# Mutating a minibinder against a Thermoplasmatales DUF83 protein

A phenylalanine near the C-terminus marks the binding site on the target, a DUF83 domain-containing protein from Thermoplasmatales. The site also includes isoleucines, tyrosines, a glutamate and stretches of loop backbone.

Target sequence: MKNRSDYRGTDISYVCICQRRAWLSLHEIYITDGTEYVKLGIYANNSERNYGYSQVTIGRNKIDYVQFTKEGKCIVHEFKRGRRLIEADKFQIAHYMNIANLHGYLLDHGEIHLLGSKKIFRVNFPLENEDELNEKYKMLDMLKDTDIPKAKRCHFCFSGCSYVEFCWGVT

Starting 77-residue minibinder: DRRERKEKFQELSLKVLIEFFKQIRKYRRDNGGSNDVDYFKNLLNRLVDKYKRKLGDDPSFYKNFRRIFKRFIKRYV

All structures and binding outcomes here come from computation, and none is measured. In each round a script mutates the reference, meaning the best binder so far. At the outset, binder Ser13, Leu14, Leu17, Phe65 and Ile68 surround that phenylalanine, target Phe166.

## Round 1: p.Lys22Phe and p.Tyr76Asn

The predicted effect of p.Lys22Phe and p.Tyr76Asn on binding, judged against the starting design, is an improvement. Neither original residue holds a steady target contact. Now Phe22, in binder helix 1, rests against target His27, and Asn76, in helix 4, hydrogen-bonds to the backbone of target Tyr30. Either contact could account for the gain, and both mutations enter the reference.

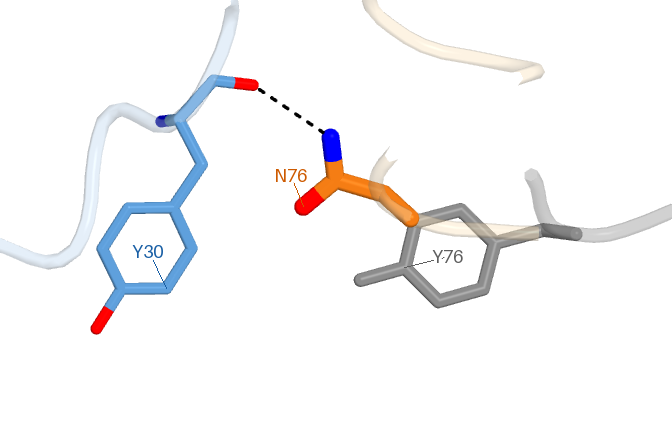
The p.Tyr76Asn site beside target Tyr30, with the old binder laid onto the new pose, the old side chain gray, the new one orange and the target blue. These views use one predicted model apiece and draw its polar contacts as dashes; the text goes by what most predictions agree on, which may be fewer bonds.

## Round 2: p.Leu14Met and p.Phe21His

Per the model, binding after p.Leu14Met and p.Phe21His moves downward relative to the reference. In helix 1, Met14 keeps target Ile148 and Phe166 and adds Leu24. His21 bonds to the backbone of target Tyr30 but gives up phenylalanine's packing against Tyr30 and Ile31, while binder Asn76 loses its backbone bond. A smaller, polar ring may suit this greasy loop poorly. The reference stands.

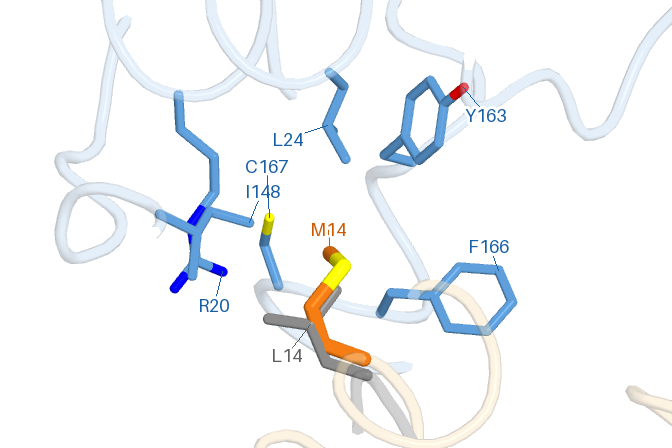
The p.Leu14Met site among target Arg20, Leu24, Ile148 and Phe166.

## Round 3: p.Arg71Lys and p.Asn76Ser

When p.Arg71Lys and p.Asn76Ser are introduced into the reference, predicted binding declines sharply. In helix 4, Arg71 lies against target Ile31, bonds to the Ser162 backbone and forms a salt bridge with Glu165. Lysine keeps the charge but only grazes Ile31, perhaps because it lacks arginine's broad guanidinium group. The shorter Ser76 loses the bond to target Tyr30. Neither is kept.

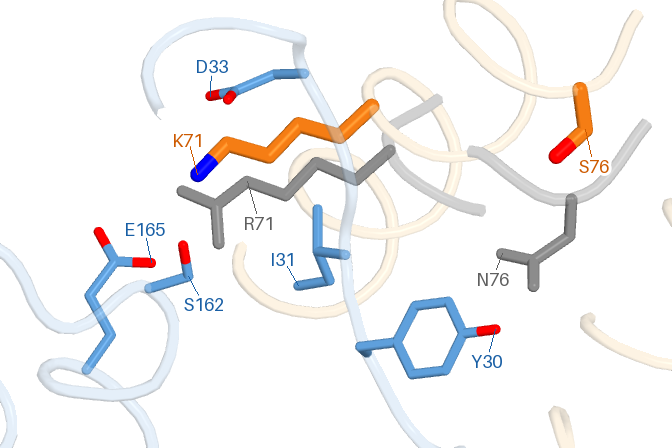
The p.Arg71Lys and p.Asn76Ser sites with target Tyr30, Ile31, Ser162 and Glu165.

## Round 4: p.Phe21Asp and p.Arg25Lys

The binder bearing p.Phe21Asp and p.Arg25Lys is predicted to engage the target far less tightly than the reference does. Asp21 still meets target Ile29 and Ile31 but loses Tyr30, and a carboxylate beside these hydrophobic residues is probably costly. Further along helix 1, Lys25 trades arginine's bond to the target His27 backbone for one to Glu28 and touches Tyr30. Both are dropped.

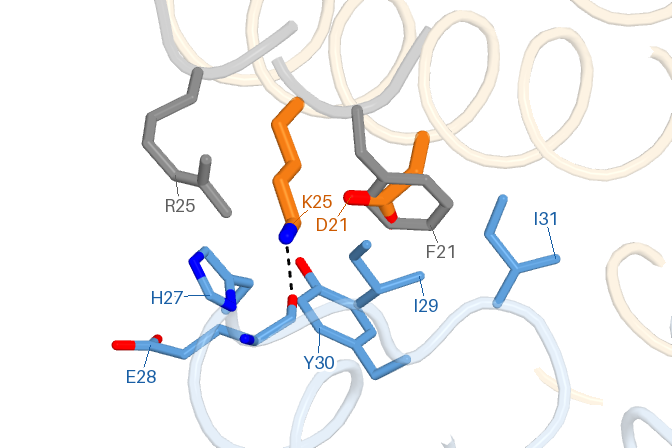
The p.Phe21Asp and p.Arg25Lys sites along target His27 through Ile31.

## Round 5: p.Leu17Ile and p.Arg67Ile

Judged against the reference, the computed effect of p.Leu17Ile and p.Arg67Ile on binding is a large reduction. Leu17, in helix 1, nestles among target Ile29, Tyr163 and Phe166, whereas isoleucine, branched nearer the backbone, reaches only Phe166. In a binder loop, Ile67 forfeits arginine's salt bridge to target Glu165. The reference is unchanged.

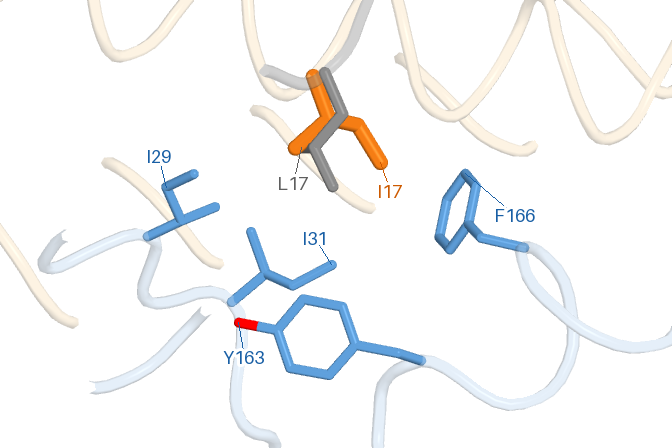
The p.Leu17Ile site with target Ile29, Ile31, Tyr163 and Phe166.

## Round 6: p.Leu17Ile and p.Arg67Met

Modelled binding after p.Leu17Ile and p.Arg67Met moves steeply downward from the reference. Ile17 now loses leucine's packing and merely brushes target Ile31. Met67 offers no lasting contact in place of the bridge to target Glu165. The shared isoleucine is a suspect, but so far its effect cannot be separated from the loss of binder Arg67. Neither mutation is retained.

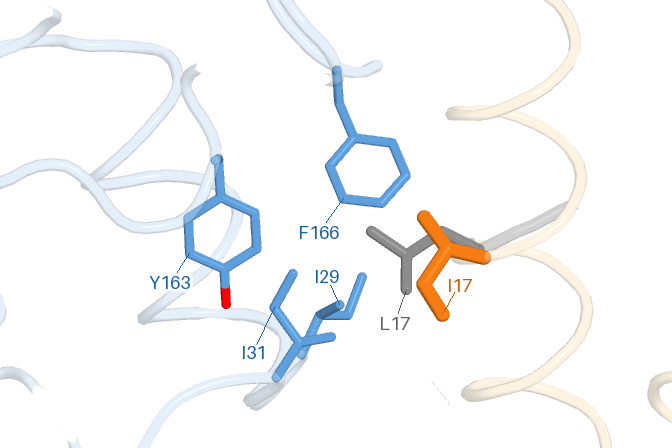
The p.Leu17Ile site in this variant, with target Ile29, Ile31, Tyr163 and Phe166.

## Round 7: p.Arg67Gly and p.Ile73Glu

When p.Arg67Gly and p.Ile73Glu are introduced into the reference, predicted binding improves. Gly67 also lacks the bridge to target Glu165, and position 73 in helix 4 has no steady target contact before or after. Binder Gln10 gains target Cys167, and binder Phe65 picks up target Phe166 as binder Leu14 releases it. These shifts do not clearly explain the gain. The bridge appears dispensable, which points toward Ile17 as the earlier problem. Both mutations carry forward.

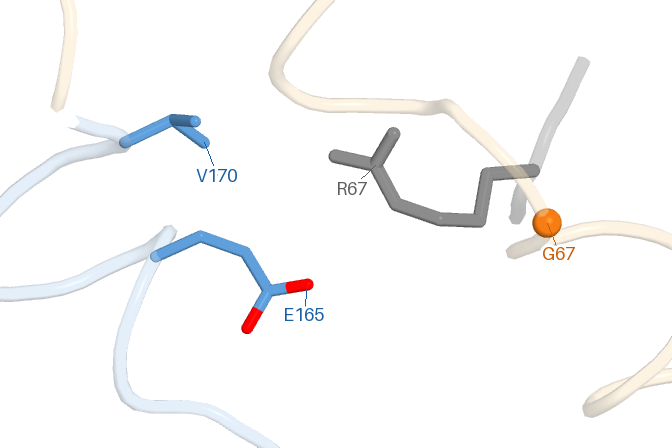
The p.Arg67Gly site with target Glu165 and Val170.

## Round 8: p.Phe65Leu and p.Arg75Lys

With p.Phe65Leu and p.Arg75Lys, the binder is expected to hold the target much less tightly than the reference does. Phe65, in helix 3, meets target Phe166, a contact the smaller leucine fails to keep. Arg75, in helix 4, lies against target Tyr30, while lysine only skims Asp33. Lost packing at either aromatic residue could explain the drop. Both are discarded.

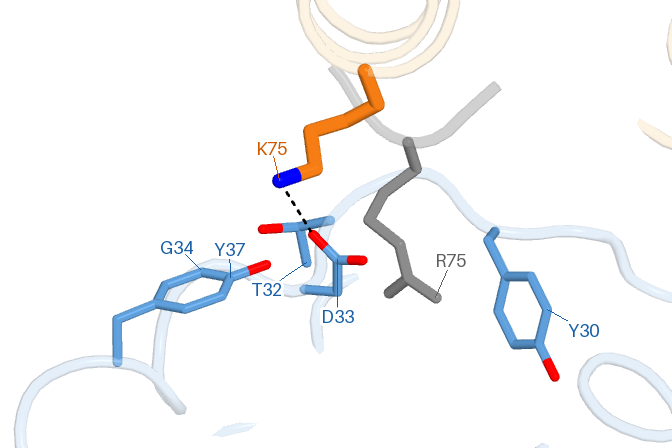
The p.Arg75Lys site with target Tyr30, Thr32, Asp33 and Tyr37.

## Round 9: p.Leu17Phe and p.Arg75Asn

The predicted effect of p.Leu17Phe and p.Arg75Asn is a large reduction in binding from the reference. The variant cannot be placed reliably, so its contacts are unknown. Phenylalanine may overfill the space leucine occupies among target Ile29, Ile31, Tyr163 and Phe166, and Asn75 may fall short of target Tyr30. The reference stays.

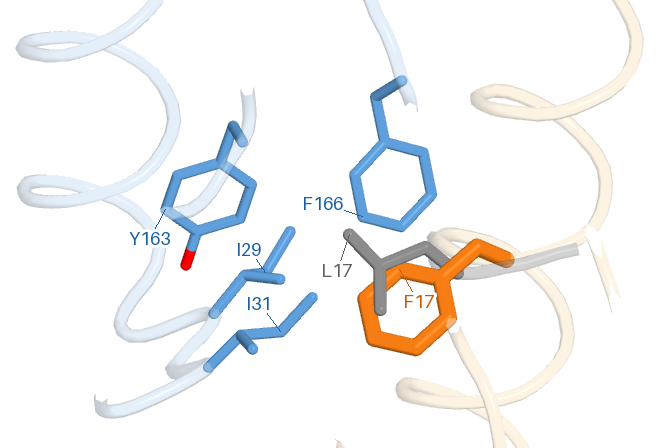
The p.Leu17Phe site with target Ile29, Ile31, Tyr163 and Phe166.

## Round 10: p.Phe21Trp and p.Arg25Val

Per the model, binding after p.Phe21Trp and p.Arg25Val falls far below that of the reference. No trustworthy arrangement of the complex emerges. Tryptophan may be too bulky for phenylalanine's place against target Ile29, Tyr30 and Ile31, and valine's side chain cannot replace arginine's hydrogen bonds to the target His27 and Glu28 backbone. Neither goes forward.

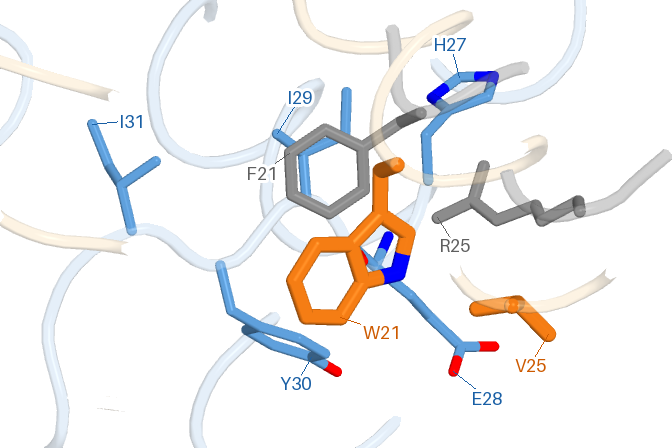
The p.Phe21Trp and p.Arg25Val sites along target His27 through Ile31.

## Round 11: p.Gln10Thr and p.Asn76Glu

When p.Gln10Thr and p.Asn76Glu are made in the reference, computed binding declines steeply. Gln10, in helix 1, spans target Phe166 through Gly169, but threonine retains only Cys167. Glu76 loses the backbone bond to target Tyr30 and brings a negative charge near target Asp33, which probably repels it. Binder Arg25 and Arg71 also shed backbone bonds. The pair is set aside.

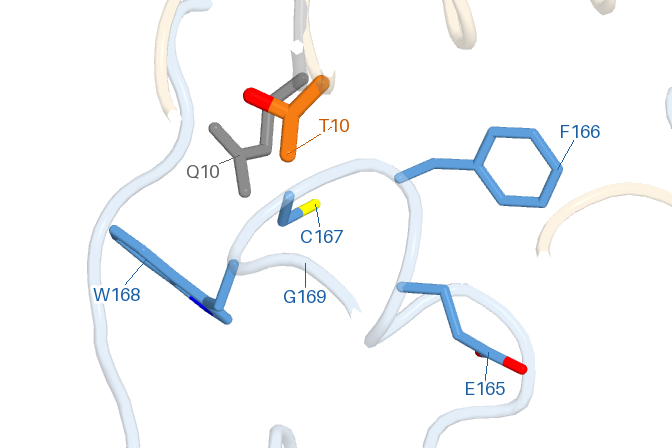
The p.Gln10Thr site beside target Glu165 through Gly169.

## Round 12: p.Gln10Ile and p.Arg71Gln

The binder bearing p.Gln10Ile and p.Arg71Gln is modelled as engaging the target less tightly than the reference does. Ile10 preserves glutamine's packing partners. Neutral Gln71 touches target Ile31 and Thr32 but lacks arginine's bridge to Glu165 and its backbone bonds to Ile31 and Ser162, making this mutation the likelier cause. The reference stands.

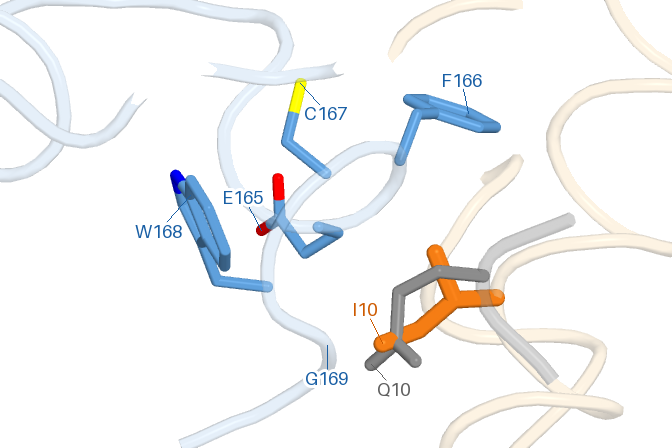
The p.Gln10Ile site beside target Glu165 through Gly169.

## Round 13: p.Arg25Glu and p.Arg71Ile

Against the reference, the expected effect of p.Arg25Glu and p.Arg71Ile on binding is a large reduction. The binder's placement is too uncertain to assign contacts. Both arginines donate hydrogen bonds to target backbone, which neither new side chain can do, and Glu25 might also repel target Glu28. Neither is kept.

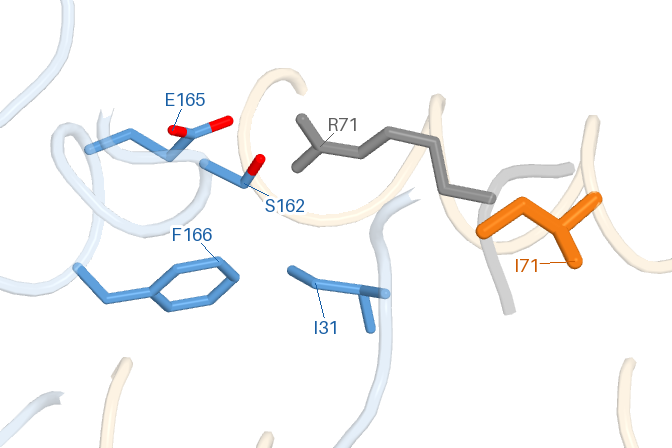
The p.Arg71Ile site with target Ile31, Ser162, Glu165 and Phe166, the variant laid onto the earlier design's pose.

## Round 14: p.Gln10Asn and p.Leu14Met

Per the model, binding after p.Gln10Asn and p.Leu14Met moves upward relative to the reference. Where glutamine only packs, Asn10 hydrogen-bonds to the backbone of target Cys167 and Gly169 while staying against Trp168. Leu14 reaches only target Ile148, whereas the longer, flexible methionine adds Arg20, Leu24 and Phe166. Both mutations join the reference, with their shares of the gain unresolved. The result suggests that binder His21 is the liability in round 2.

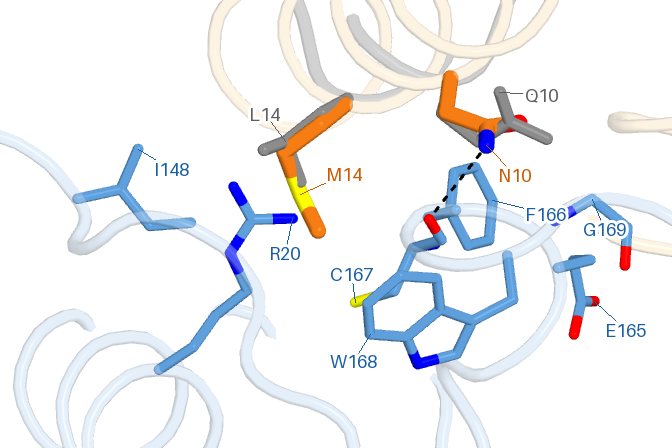
The p.Gln10Asn and p.Leu14Met sites with target Arg20, Ile148 and Glu165 through Gly169.

## Round 15: p.Ile18Val and p.Val48Gly

When p.Ile18Val and p.Val48Gly are introduced into the reference, predicted binding declines greatly. In helix 1, Val18 keeps target Trp23 but exchanges Ile148 for Ile29. Position 48 has no steady target contact in either form, yet glycine there may loosen helix 2 and the binder's fold. That would fit the contacts lost at binder Asn10, Phe65 and Arg71. Both are dropped.

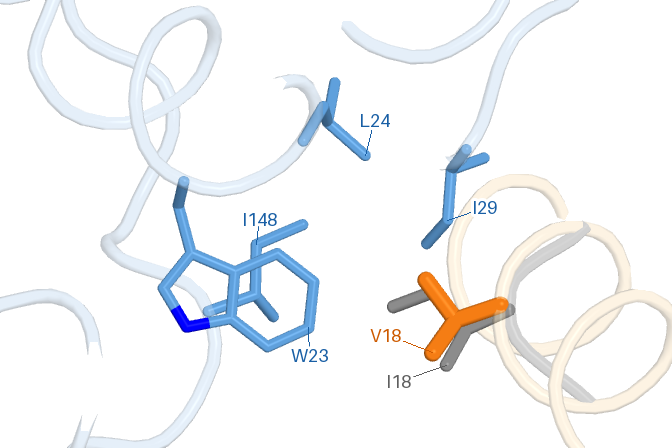
The p.Ile18Val site with target Trp23, Leu24, Ile29 and Ile148.

## Round 16: p.Leu17Arg and p.Arg25Lys

The binder bearing p.Leu17Arg and p.Arg25Lys is predicted to engage the target far less tightly than the reference does. It yields no dependable pose. Arg17 would presumably bury a charge in leucine's hydrophobic niche, and Lys25 may not reproduce arginine's bonds to target His27 and Glu28. The reference is unchanged.

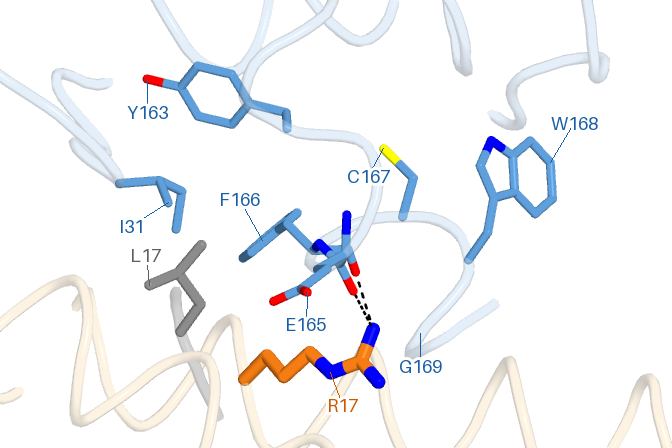
The p.Leu17Arg site with target Ile31, Tyr163 and Glu165 through Gly169.

## Round 17: p.Phe21Tyr and p.Phe65His

The computed effect of p.Phe21Tyr and p.Phe65His on binding, judged against the reference, is a large reduction. Tyr21 keeps phenylalanine's packing and bonds to the target Tyr30 backbone, but binder Asn76 loses its own bond there, and binder Arg71 its bond to target Ile31. His65 scarcely reaches target Phe166, so lost ring packing may again contribute. Neither is retained.

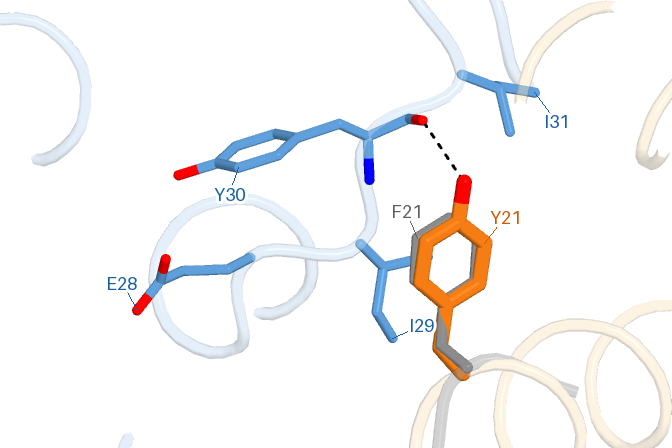
The p.Phe21Tyr site along target Glu28 through Ile31.

## The resulting design

The best design is the round 14 reference, predicted to bind far better than the start. It carries p.Gln10Asn, p.Leu14Met, p.Lys22Phe, p.Arg67Gly, p.Ile73Glu and p.Tyr76Asn. Its interface is modelled with confidence, though binder Phe22, Gly67 and Glu73 make no steady contact in it.

Final sequence: DRRERKEKFNELSMKVLIEFFFQIRKYRRDNGGSNDVDYFKNLLNRLVDKYKRKLGDDPSFYKNFRGIFKRFEKRNV

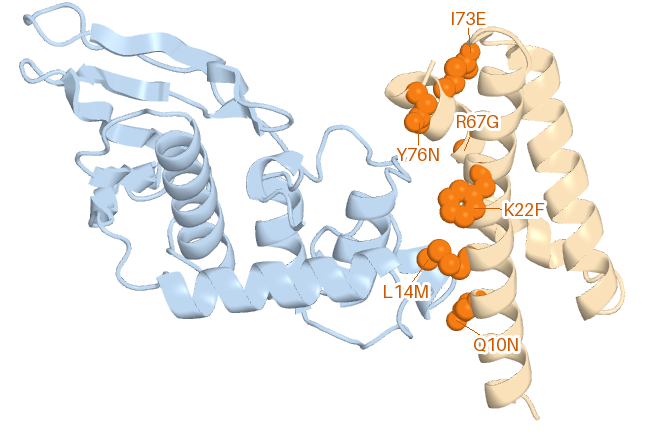
The whole final complex, with the target pale blue, the binder pale orange and side chains that differ from the start as orange spheres.

## What this target wants from a binder

Because the mutations come in pairs, preferences at single positions are inferences. The predictions favor a closely fitted hydrophobic centre, with binder Met14, Leu17, Phe65 and Ile68 around target Phe166. Beside it, binder Ile18 meets target Trp23 and Ile148, and binder Phe21 covers target Ile29 through Ile31.

Around that centre, they favor side chains that hydrogen-bond to target backbone: binder Asn10 to target Cys167 and Gly169, Arg25 to target His27 and Glu28, Arg71 to target Ile31 and Ser162, and Asn76 to target Tyr30. Binder Arg71 also pairs with target Glu165, and binder Arg75 lies against target Tyr30, whereas the salt bridge from binder position 67 appears optional.

In the binder, the predictions argue against β-branching, extra bulk or charge at 17, replacing phenylalanine at 21 or 65, glycine at 48 and an acid at 76. They favor keeping arginine at 25, 71 and 75, even over lysine.